The target is an ArnR1-like winged helix-turn-helix domain-containing protein from Caldivirga.

Target sequence: MVRRRSRVEIIMEILEYLSEGCSKPTKMSMALNLAYDRLDQMLQQLRGNGLVTYDGDSFCITHKGLELLREYQRFRRLAKSLGIDL

Starting antibody Fv, numbered sequentially along each chain: VH: EVQLVQSGAEVKKPGASVKVSCKASGYTFTSYYMHWVRQAPGQGLEWIGYISPLDGATIYRRKFQGRVTMTADTSTSTVYMELSSLRSEDTAVYYCARKEYSSSSLDYWGQGTLVTVSS VL: DVQVTQSPSSLSASVGDRVTITCRSSQSLSDSNGKDYLSWYLHKPGKAPQLLIYEASNRASGVPDRFSGSGSGTDFTLTISSLQPEDFATYYCQQNYVYPYTFGQGTKVEIK

Structure prediction before any mutation:
């Protein structure tokens, strides 16, 4: 059975991609295998919450966005060590 | 008092790897990120990435992804940065610098390690 | 990536002079609480860089009062009110609001 990515998983993939450097939405759409309109909607929500910024060309992850990614990764490692598949 | 002491200068040929060490003292090693920054001759400072010594998690700038590996040894309070597939443009002084988890600044830096890549 | 640009690239000054260095960011470095994520560093060849100012205007521990930072958003200034002999160095601004962290190209302050 092929599992669909949850909204949280997609958000964290966006943040992880941007943790390596700023990127344009078109490049992210291809890299993350995500329809452009859905990606843009998620990027605007992340921007509204201060997790990413937009400079007119590219999106970048903020310090707050990176902290969220780190907390998520730490939580996933703990859950996996307890036998909880996320 | 906080000190970050780096390993000595290295001369390498293109295609080789280099491993630079950064030994920390005077603070709780696992309470701080360790960042790496380099400066090529006549150039500005370039951020490479960081490691969390607490759990070994790393973030690498995209241009270095696949060539850089950072590790931490908590028993010796030492961070290592290894850069592989060296090119002449990797010639630089490499600095380690710490950052408190909750802060936004690199408050203490190592003395720097010159890595020279020449044929 | 966010660009930060310093001005001037170099300057000559005498002990006792007031020195001003500017840093401009390609995007705002302010969060929703008004905190500005810009740092200033002093660097001498062969030495470790030294943090001077964090969050645009806060002096780091042990940094003399003659160093002050100001500005917000995209425009920032480092001021040295009365230049001392030990202040001849290269100064860098750095944005630490977004990743990757990026630095200005540096301002070399030389003795006249």
């Amino acid at each position: 059975m092929v599992r669909r990515r949850s909204r949280v998983e997609i958000i964290m993939e966006i943040l992880e991609y941007l943790s390596e450097g700023c990127s344009k939405p078109t490049k992210m759409s291809m890299a993350l295998n995500l329809a452009y309109d859905r990606l843009d909607q998620m990027l605007q929500q992340l921007r509204g919450n201060g997790l990413v910024t937009y400079d007119g060309d590219s999106f970048c992850i903020t310090h707050k966005g990176l902290e969220l990614l780190r907390e998520y990764q730490r939580f996933r490692r703990l859950a996996k060590s307890l036998g909880i598949d996320l | 008092e906080v000190q970050l002491v780096q390993s000595g200068a290295e001369v390498k040929k293109p295609g080789a790897s280099v491993k630079v060490s950064c030994k920390a003292s005077g603070y709780t090693f696992t309470s701080y990120y360790m960042h790496w920054v380099r400066q090529a001759p006549g150039q500005g400072l370039e951020w490479i990435g960081y490691i969390s010594p607490l759990d070994g998690a790393t973030i690498y700038r995209r241009k270095f992804q696949g060539r850089v590996t950072m590790t931490a040894d908590t028993s010796t309070s030492t961070v290592y940065m290894e850069l592989s597939s060296l090119r002449s443009e990797d010639t630089a002084v490499y600095y380690c610098a710490r950052k408190e988890y909750s802060s936004s600044s690199l408050d203490y830096w190592g003395q720097g390690t010159l890595v020279t890549v020449s044929s | 990536d966010v660009q930060v640009t310093q001005s001037p690239s170099s300057l000559s000054a005498s002990v006792g002079d007031r020195v001003t260095i500017t840093c401009r960011s390609s995007q705002s470095l302010s969060d929703s609480n008004g905190k500005d994520y810009l740092s200033w560093y002093l660097h001498k060849p062969g030495k470790a860089p030294q943090l001077l100012i964090y969050e645009a205007s806060n002096r780091a521990s042990g940094v003399p009062d003659r160093f002050s930072g100001s500005g917000s958003g995209t425009d920032f200034t480092l001021t040295i009110s009365s230049l001392q002999p030990e202040d001849f160095a290269t100064y860098y601004c750095q944005q630490n609001y977004v990743y990757p962290y990026t630095f200005g190209q540096g301002t070399k302050v030389e003795i006249k």

Every structure and outcome here comes from computation, not measurement.

## Mutant 1: light 97

Does binding rise after light Y97L?

Prediction: No, modelled binding falls sharply. In the starting design, the first incumbent, this CDR-L3 tyrosine rests on target Thr53 and Thr62 and shares a backbone hydrogen bond with target His63. Leucine yields no reliable pose, suggesting that a branched aliphatic group cannot replace the flat ring.

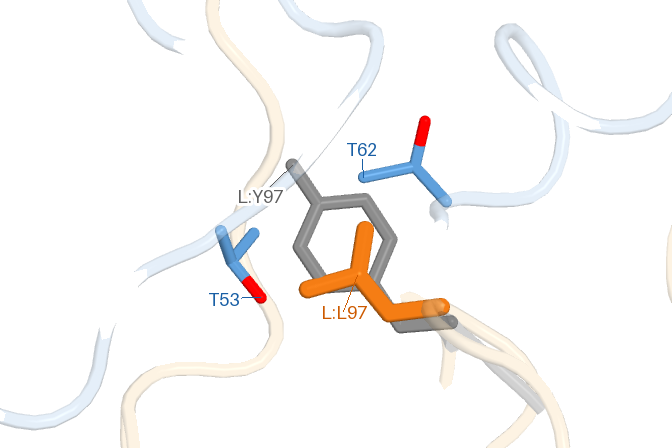
Light Y97L beside target Thr53 and Thr62, with the old side chain gray, the new one orange and target residues blue. Dashes in these pictures mark polar contacts in a single prediction; the text counts only contacts that most of the models share.

## Mutant 2: three loops

Would you expect heavy I59W, Y101I and S103N with light Y97A to destabilise the complex?

Prediction: Yes, it is likely much less stable. Heavy Ile59 originally meets target Ser19 and Leu66, while heavy Tyr101 and Ser103 make little or no contact. The mutant cannot be placed with confidence. Losing the light Tyr97 ring may contribute, but the mutations are not separated.

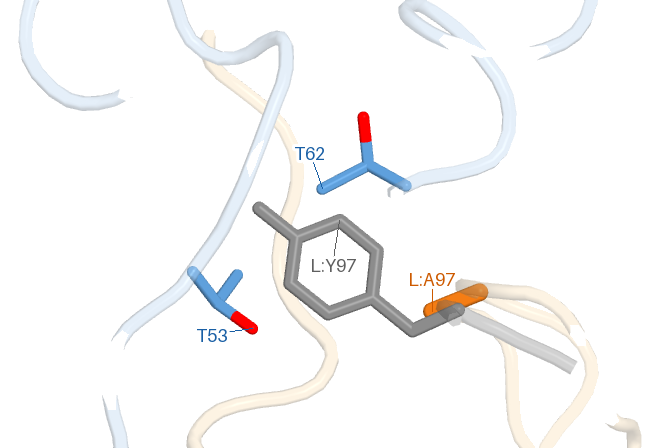
Light Y97A, overlaid on the earlier pose, near target Thr53 and Thr62.

## Mutant 3: heavy 54

Is heavy L54E worse at binding than the incumbent?

Prediction: No, it is predicted to be better. This CDR-H2 leucine has no lasting contact, whereas glutamate forms a salt bridge with target Arg74. The charge pair apparently outweighs the lost packing of heavy Tyr50 on target Arg70 and heavy Ile59 on target Leu66. This mutant becomes the incumbent.

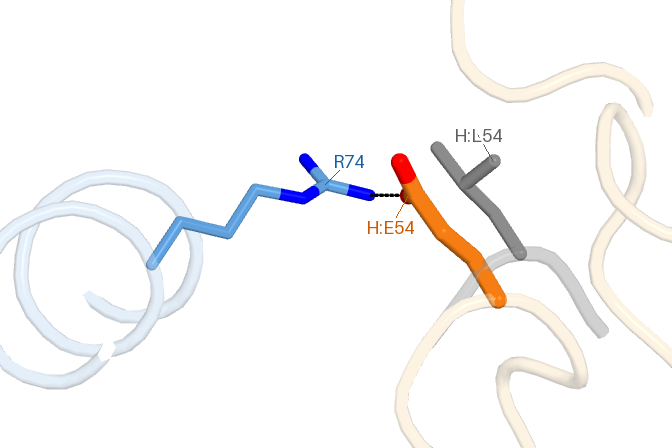
Heavy L54E beside target Arg74.

## Mutant 4: both chains

Does the mutant with heavy I59T and S105Y plus light Y97L and V98I bind more tightly than the incumbent?

Prediction: No, it is expected to bind less tightly. Light Val98 normally fits against target Cys60, Ile61 and Thr62. It changes alongside two other packing residues and the noncontacting heavy Ser105, and without a dependable pose the cause stays unclear.

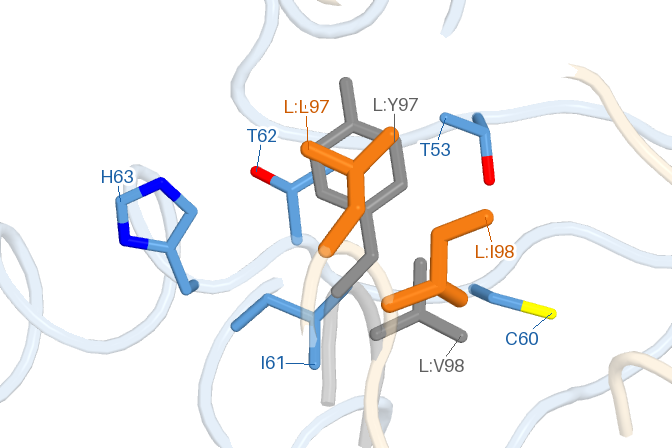
Light V98I and Y97L with target Thr53, Cys60, Ile61, Thr62 and His63.

## Mutant 5: heavy 59

Does heavy I59N leave affinity intact?

Prediction: No, computed affinity drops steeply. Isoleucine lies against target Ser19, and the similarly sized but polar asparagine gives no trustworthy pose. This spot probably needs a nonpolar surface.

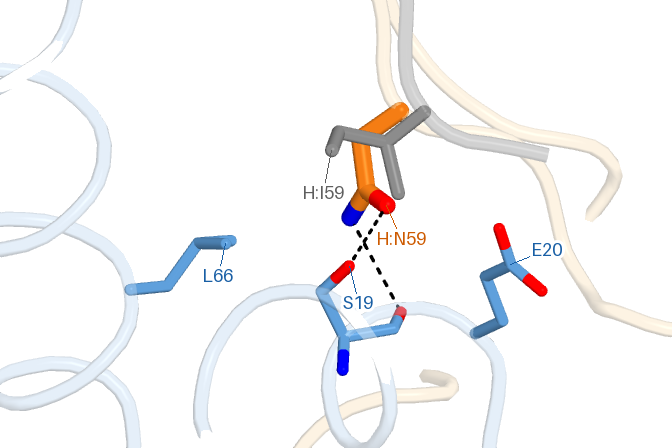
Heavy I59N near target Ser19, Glu20 and Leu66.

## Mutant 6: light 100

Does light P100I reduce binding?

Prediction: Yes, it greatly reduces predicted binding. Proline only grazes target Gly21 and Cys22, so contacts hardly explain why the pose becomes uncertain with isoleucine. Its rigid ring may hold CDR-L3 in shape.

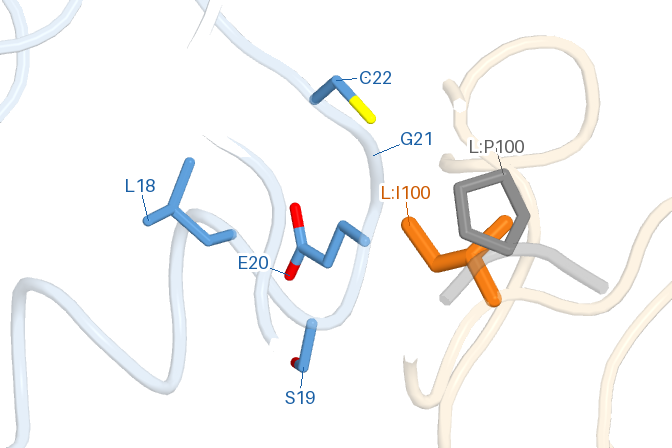
Light P100I, overlaid on the earlier pose, beside target Leu18 through Cys22.

## Mutant 7: light 97

Does binding rise after light Y97H?

Prediction: No, modelled binding stays about flat, and the incumbent keeps tyrosine. Histidine retains the backbone bond to target His63 but loses the packing on target Thr53 and Thr62. Meanwhile, heavy Ile59 regains target Leu66 and light Gln27 meets target Asp55. Given the leucine result, a flat aromatic ring may be what matters.

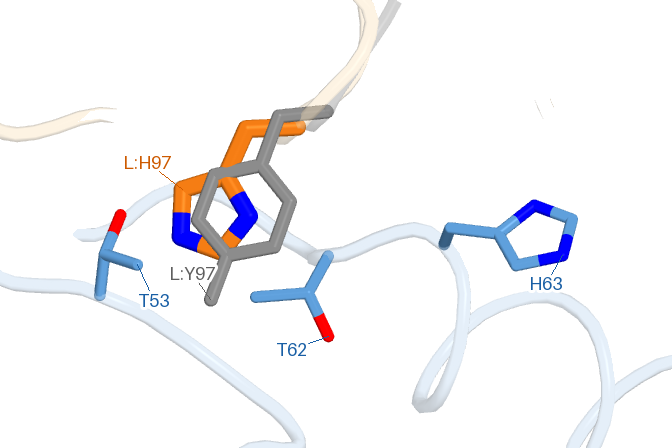
Light Y97H with target Thr53, Thr62 and His63.

## Mutant 8: heavy 55

Would you expect heavy D55N to destabilise the complex?

Prediction: Yes, it is likely severely destabilised. Aspartate forms salt bridges with target Arg70 and Arg77. Asparagine has nearly the same shape yet gives no reliable pose, which points to the negative charge as the key feature.

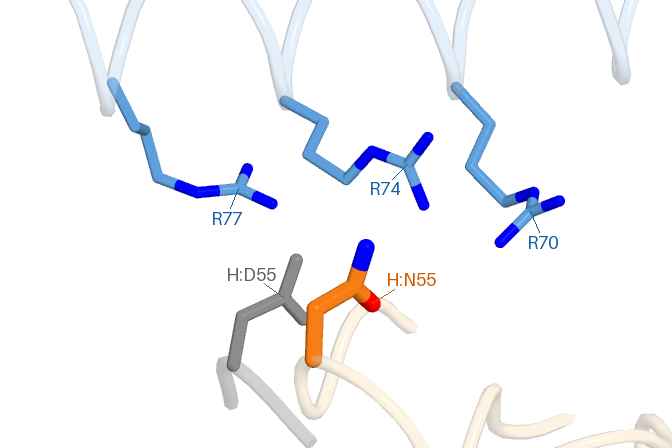
Heavy D55N with target Arg70, Arg74 and Arg77.

## Mutant 9: CDR-H1 and CDR-H2

Is the mutant with heavy Y33Q, S52Y, D55Q and I59Q worse at binding than the incumbent?

Prediction: Yes, it is predicted to be far worse. In the incumbent, heavy Tyr33 and Ser52 hydrogen-bond to target Arg70, and heavy Asp55 pairs with its charge. Replacing these partners along with heavy Ile59 leaves the pose unresolved, plausibly through several losses at once.

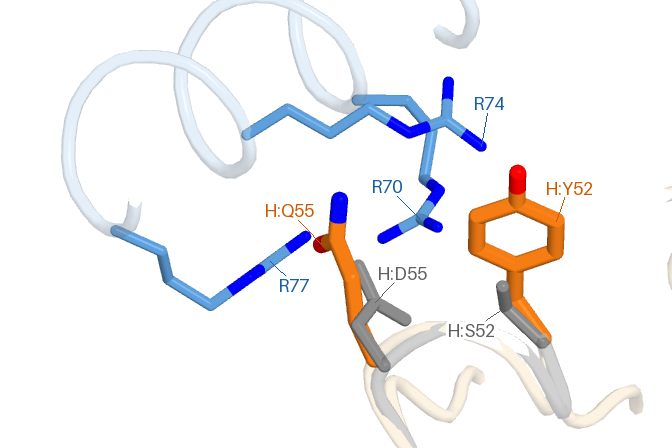
Heavy D55Q and S52Y, overlaid on the earlier pose, near target Arg70, Arg74 and Arg77.

## Mutant 10: heavy 55

Does heavy D55Y bind more tightly than the incumbent?

Prediction: No, it is expected to bind much less tightly. Tyrosine can hydrogen-bond, but cannot reproduce aspartate's salt bridges to target Arg70 and Arg77, and no convincing pose emerges.

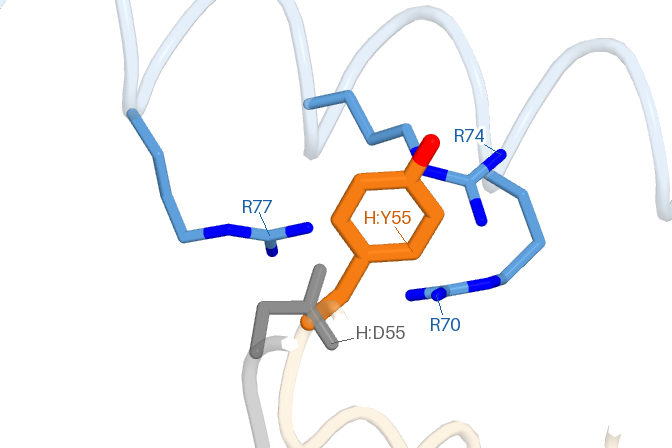
Heavy D55Y, overlaid on the earlier pose, near target Arg70, Arg74 and Arg77.

## Mutant 11: heavy 55

Does heavy D55W leave affinity intact?

Prediction: No, computed affinity plunges. Tryptophan could in principle stack on the target arginines that aspartate engages, but its placement is uncertain. Neutral replacements both small and large fare badly, again implicating charge.

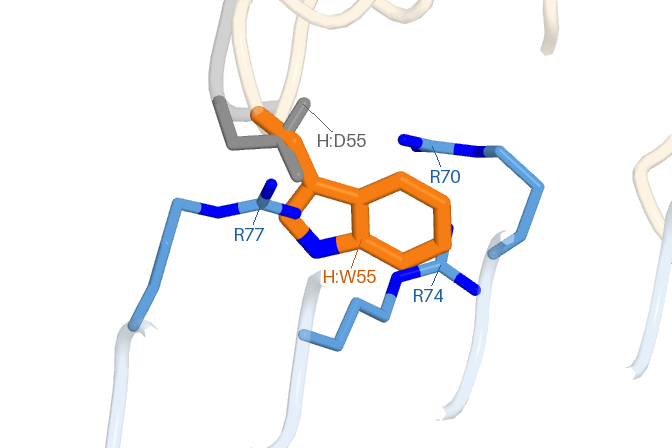
Heavy D55W, overlaid on the earlier pose, near target Arg70, Arg74 and Arg77.

## Mutant 12: heavy 52

Does heavy S52D reduce binding?

Prediction: No, it increases predicted binding. Serine's hydrogen bond to target Arg70 gives way to packing on that residue and salt bridges with target Arg70 and Arg74. The latter loses its bridge to heavy Glu54 but gains a hydrogen bond with heavy Tyr33. Another acid seems to suit this basic helix, and the mutation is carried forward.

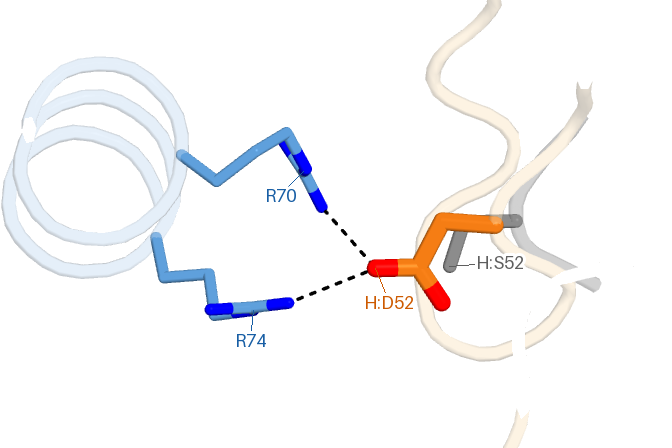
Heavy S52D with target Arg70 and Arg74.

## Mutant 13: heavy 104

Does binding rise after heavy S104T?

Prediction: Yes, modelled binding rises. This CDR-H3 serine has no persistent contact, whereas threonine leans on target His63, probably helped by its extra methyl group. Heavy Arg62 also gains a salt bridge to target Glu20. The mutation joins the incumbent.

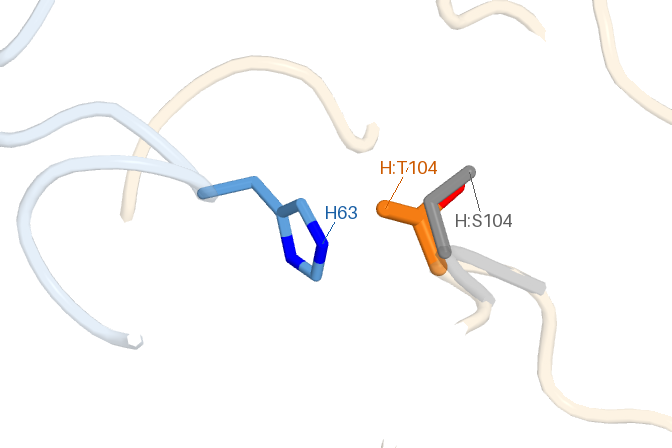
Heavy S104T beside target His63.

## Mutant 14: CDR-H2 and CDR-H3

Would you expect heavy Y50M, D55Q, I59Q and S102Y to destabilise the complex?

Prediction: Yes, it is likely far less stable. Heavy Met50 keeps the contact with target Leu66, and heavy Tyr102 reaches target Glu67 and Glu71. However, heavy Gln55 forfeits the bridges to target Arg70 and Arg77, and heavy Gln59 merely brushes target Ser19 and Glu20. The earlier single mutants make both glutamines plausible causes.

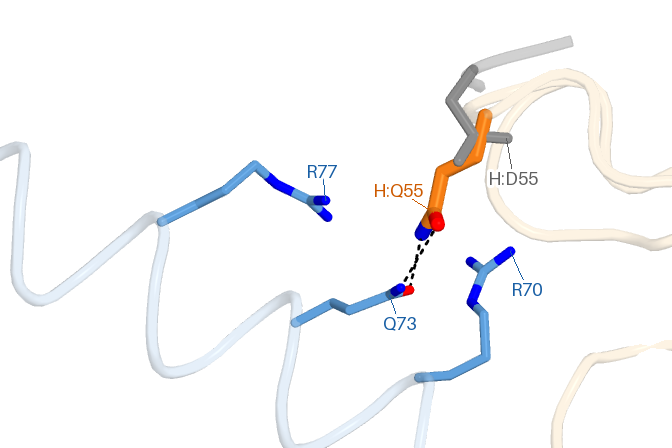
Heavy D55Q near target Arg70, Gln73 and Arg77, with the old binder overlaid on the new pose.

## Mutant 15: heavy 57

Is heavy A57F worse at binding than the incumbent?

Prediction: Yes, it is predicted to be worse and is not kept. Alanine scarcely reaches target Arg70, while phenylalanine presses against target Arg70 and Gln73. But heavy Tyr33 loses its hydrogen bond to target Arg74, and heavy Asp55 its packing on target Arg77. In these surroundings, the ring may disturb its neighbours.

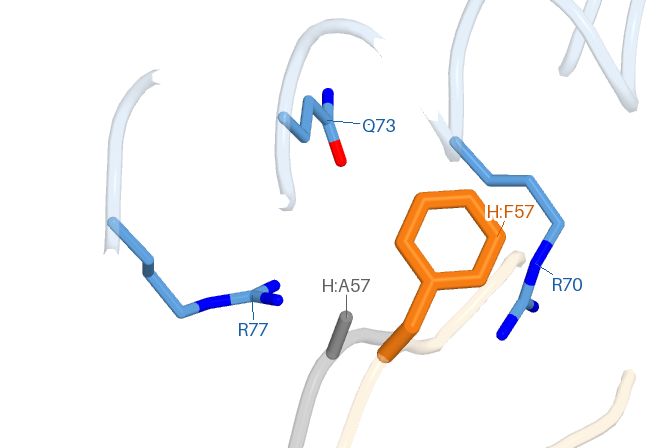
Heavy A57F with target Arg70, Gln73 and Arg77.

## Mutant 16: CDR-H2 and CDR-H3

Does the mutant with heavy Y50I, D52S, A57F and Y101P bind more tightly than the incumbent?

Prediction: Yes, it is expected to bind much more tightly, and all four mutations are kept. Heavy Phe57 now spans target Leu66, Leu69, Arg70 and Gln73. Heavy Ile50 only skims target Leu66, so removing tyrosine may make room for the ring. Heavy Ser52 trades aspartate's bridges for a hydrogen bond to target Arg70, heavy Pro101 makes no steady contact, and heavy Tyr33 bonds to target Glu67 and Arg70. No single mutation can be credited from this comparison.

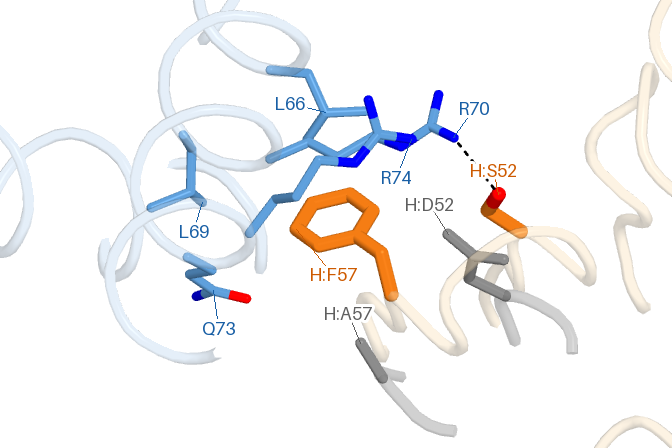
Heavy A57F and D52S with target Leu66, Leu69, Arg70, Gln73 and Arg74.

## Mutant 17: heavy 57

Does heavy F57T leave affinity intact?

Prediction: No, computed affinity drops sharply. Threonine still touches target Arg70 and adds a hydrogen bond to target Arg77, but loses target Leu66, Leu69 and Gln73. The ring's broad packing appears important in this background, so phenylalanine stays.

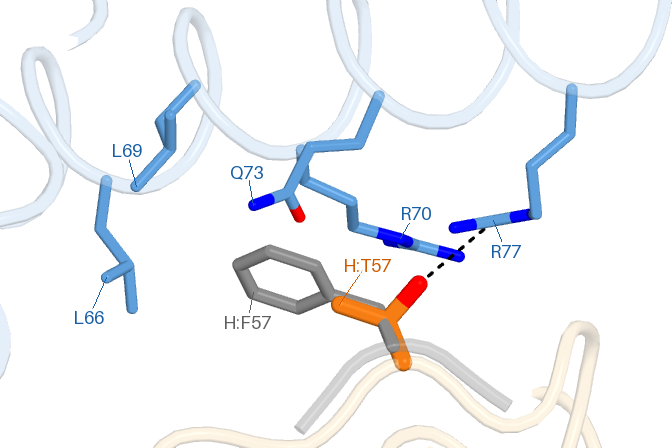
Heavy F57T with target Leu66, Leu69, Arg70, Gln73 and Arg77.

## What does this target want?

Mutant 16 ranks best overall, with predicted binding far better than the start's. It carries heavy Y50I, L54E, A57F, Y101P and S104T.

Final sequence: VH: EVQLVQSGAEVKKPGASVKVSCKASGYTFTSYYMHWVRQAPGQGLEWIGIISPEDGFTIYRRKFQGRVTMTADTSTSTVYMELSSLRSEDTAVYYCARKEPSSTSLDYWGQGTLVTVSS VL: DVQVTQSPSSLSASVGDRVTITCRSSQSLSDSNGKDYLSWYLHKPGKAPQLLIYEASNRASGVPDRFSGSGSGTDFTLTISSLQPEDFATYYCQQNYVYPYTFGQGTKVEIK

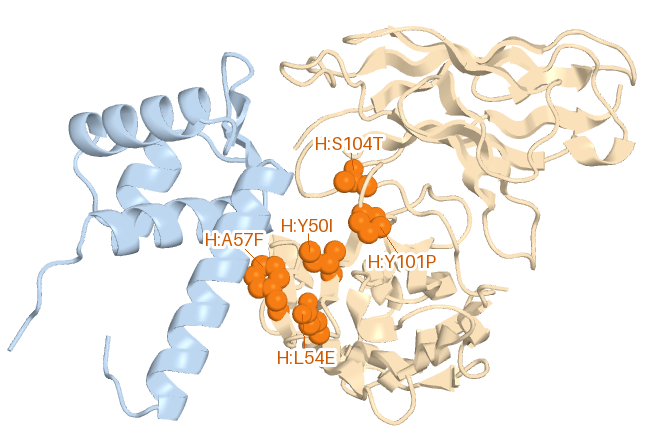
The final complex, with the target pale blue, the binder pale orange and side chains that differ from the start as orange spheres.

The predictions favor acids at heavy 54 and 55, facing target Arg70, Arg74 and Arg77, supported by hydrogen bonds from heavy Tyr33 and Ser52. Aspartate at heavy 52 helps in one background but is not required. They also favor nonpolar heavy Ile59 against target Ser19 and Leu66, and heavy Thr104 against target His63. Heavy Phe57 is favored when its surroundings let it reach target Leu66 and Leu69.

Framework residue heavy Arg62 holds the target around Glu20, while light Val98 and Tyr99 cover the target strand around Ile61, flanked by an aromatic ring at light 97 and proline at light 100. The predictions argue against neutralising heavy 55, making heavy 59 polar, putting an aliphatic residue at light 97, swapping light Pro100 for isoleucine, or enlarging heavy 57 without regard to its neighbours.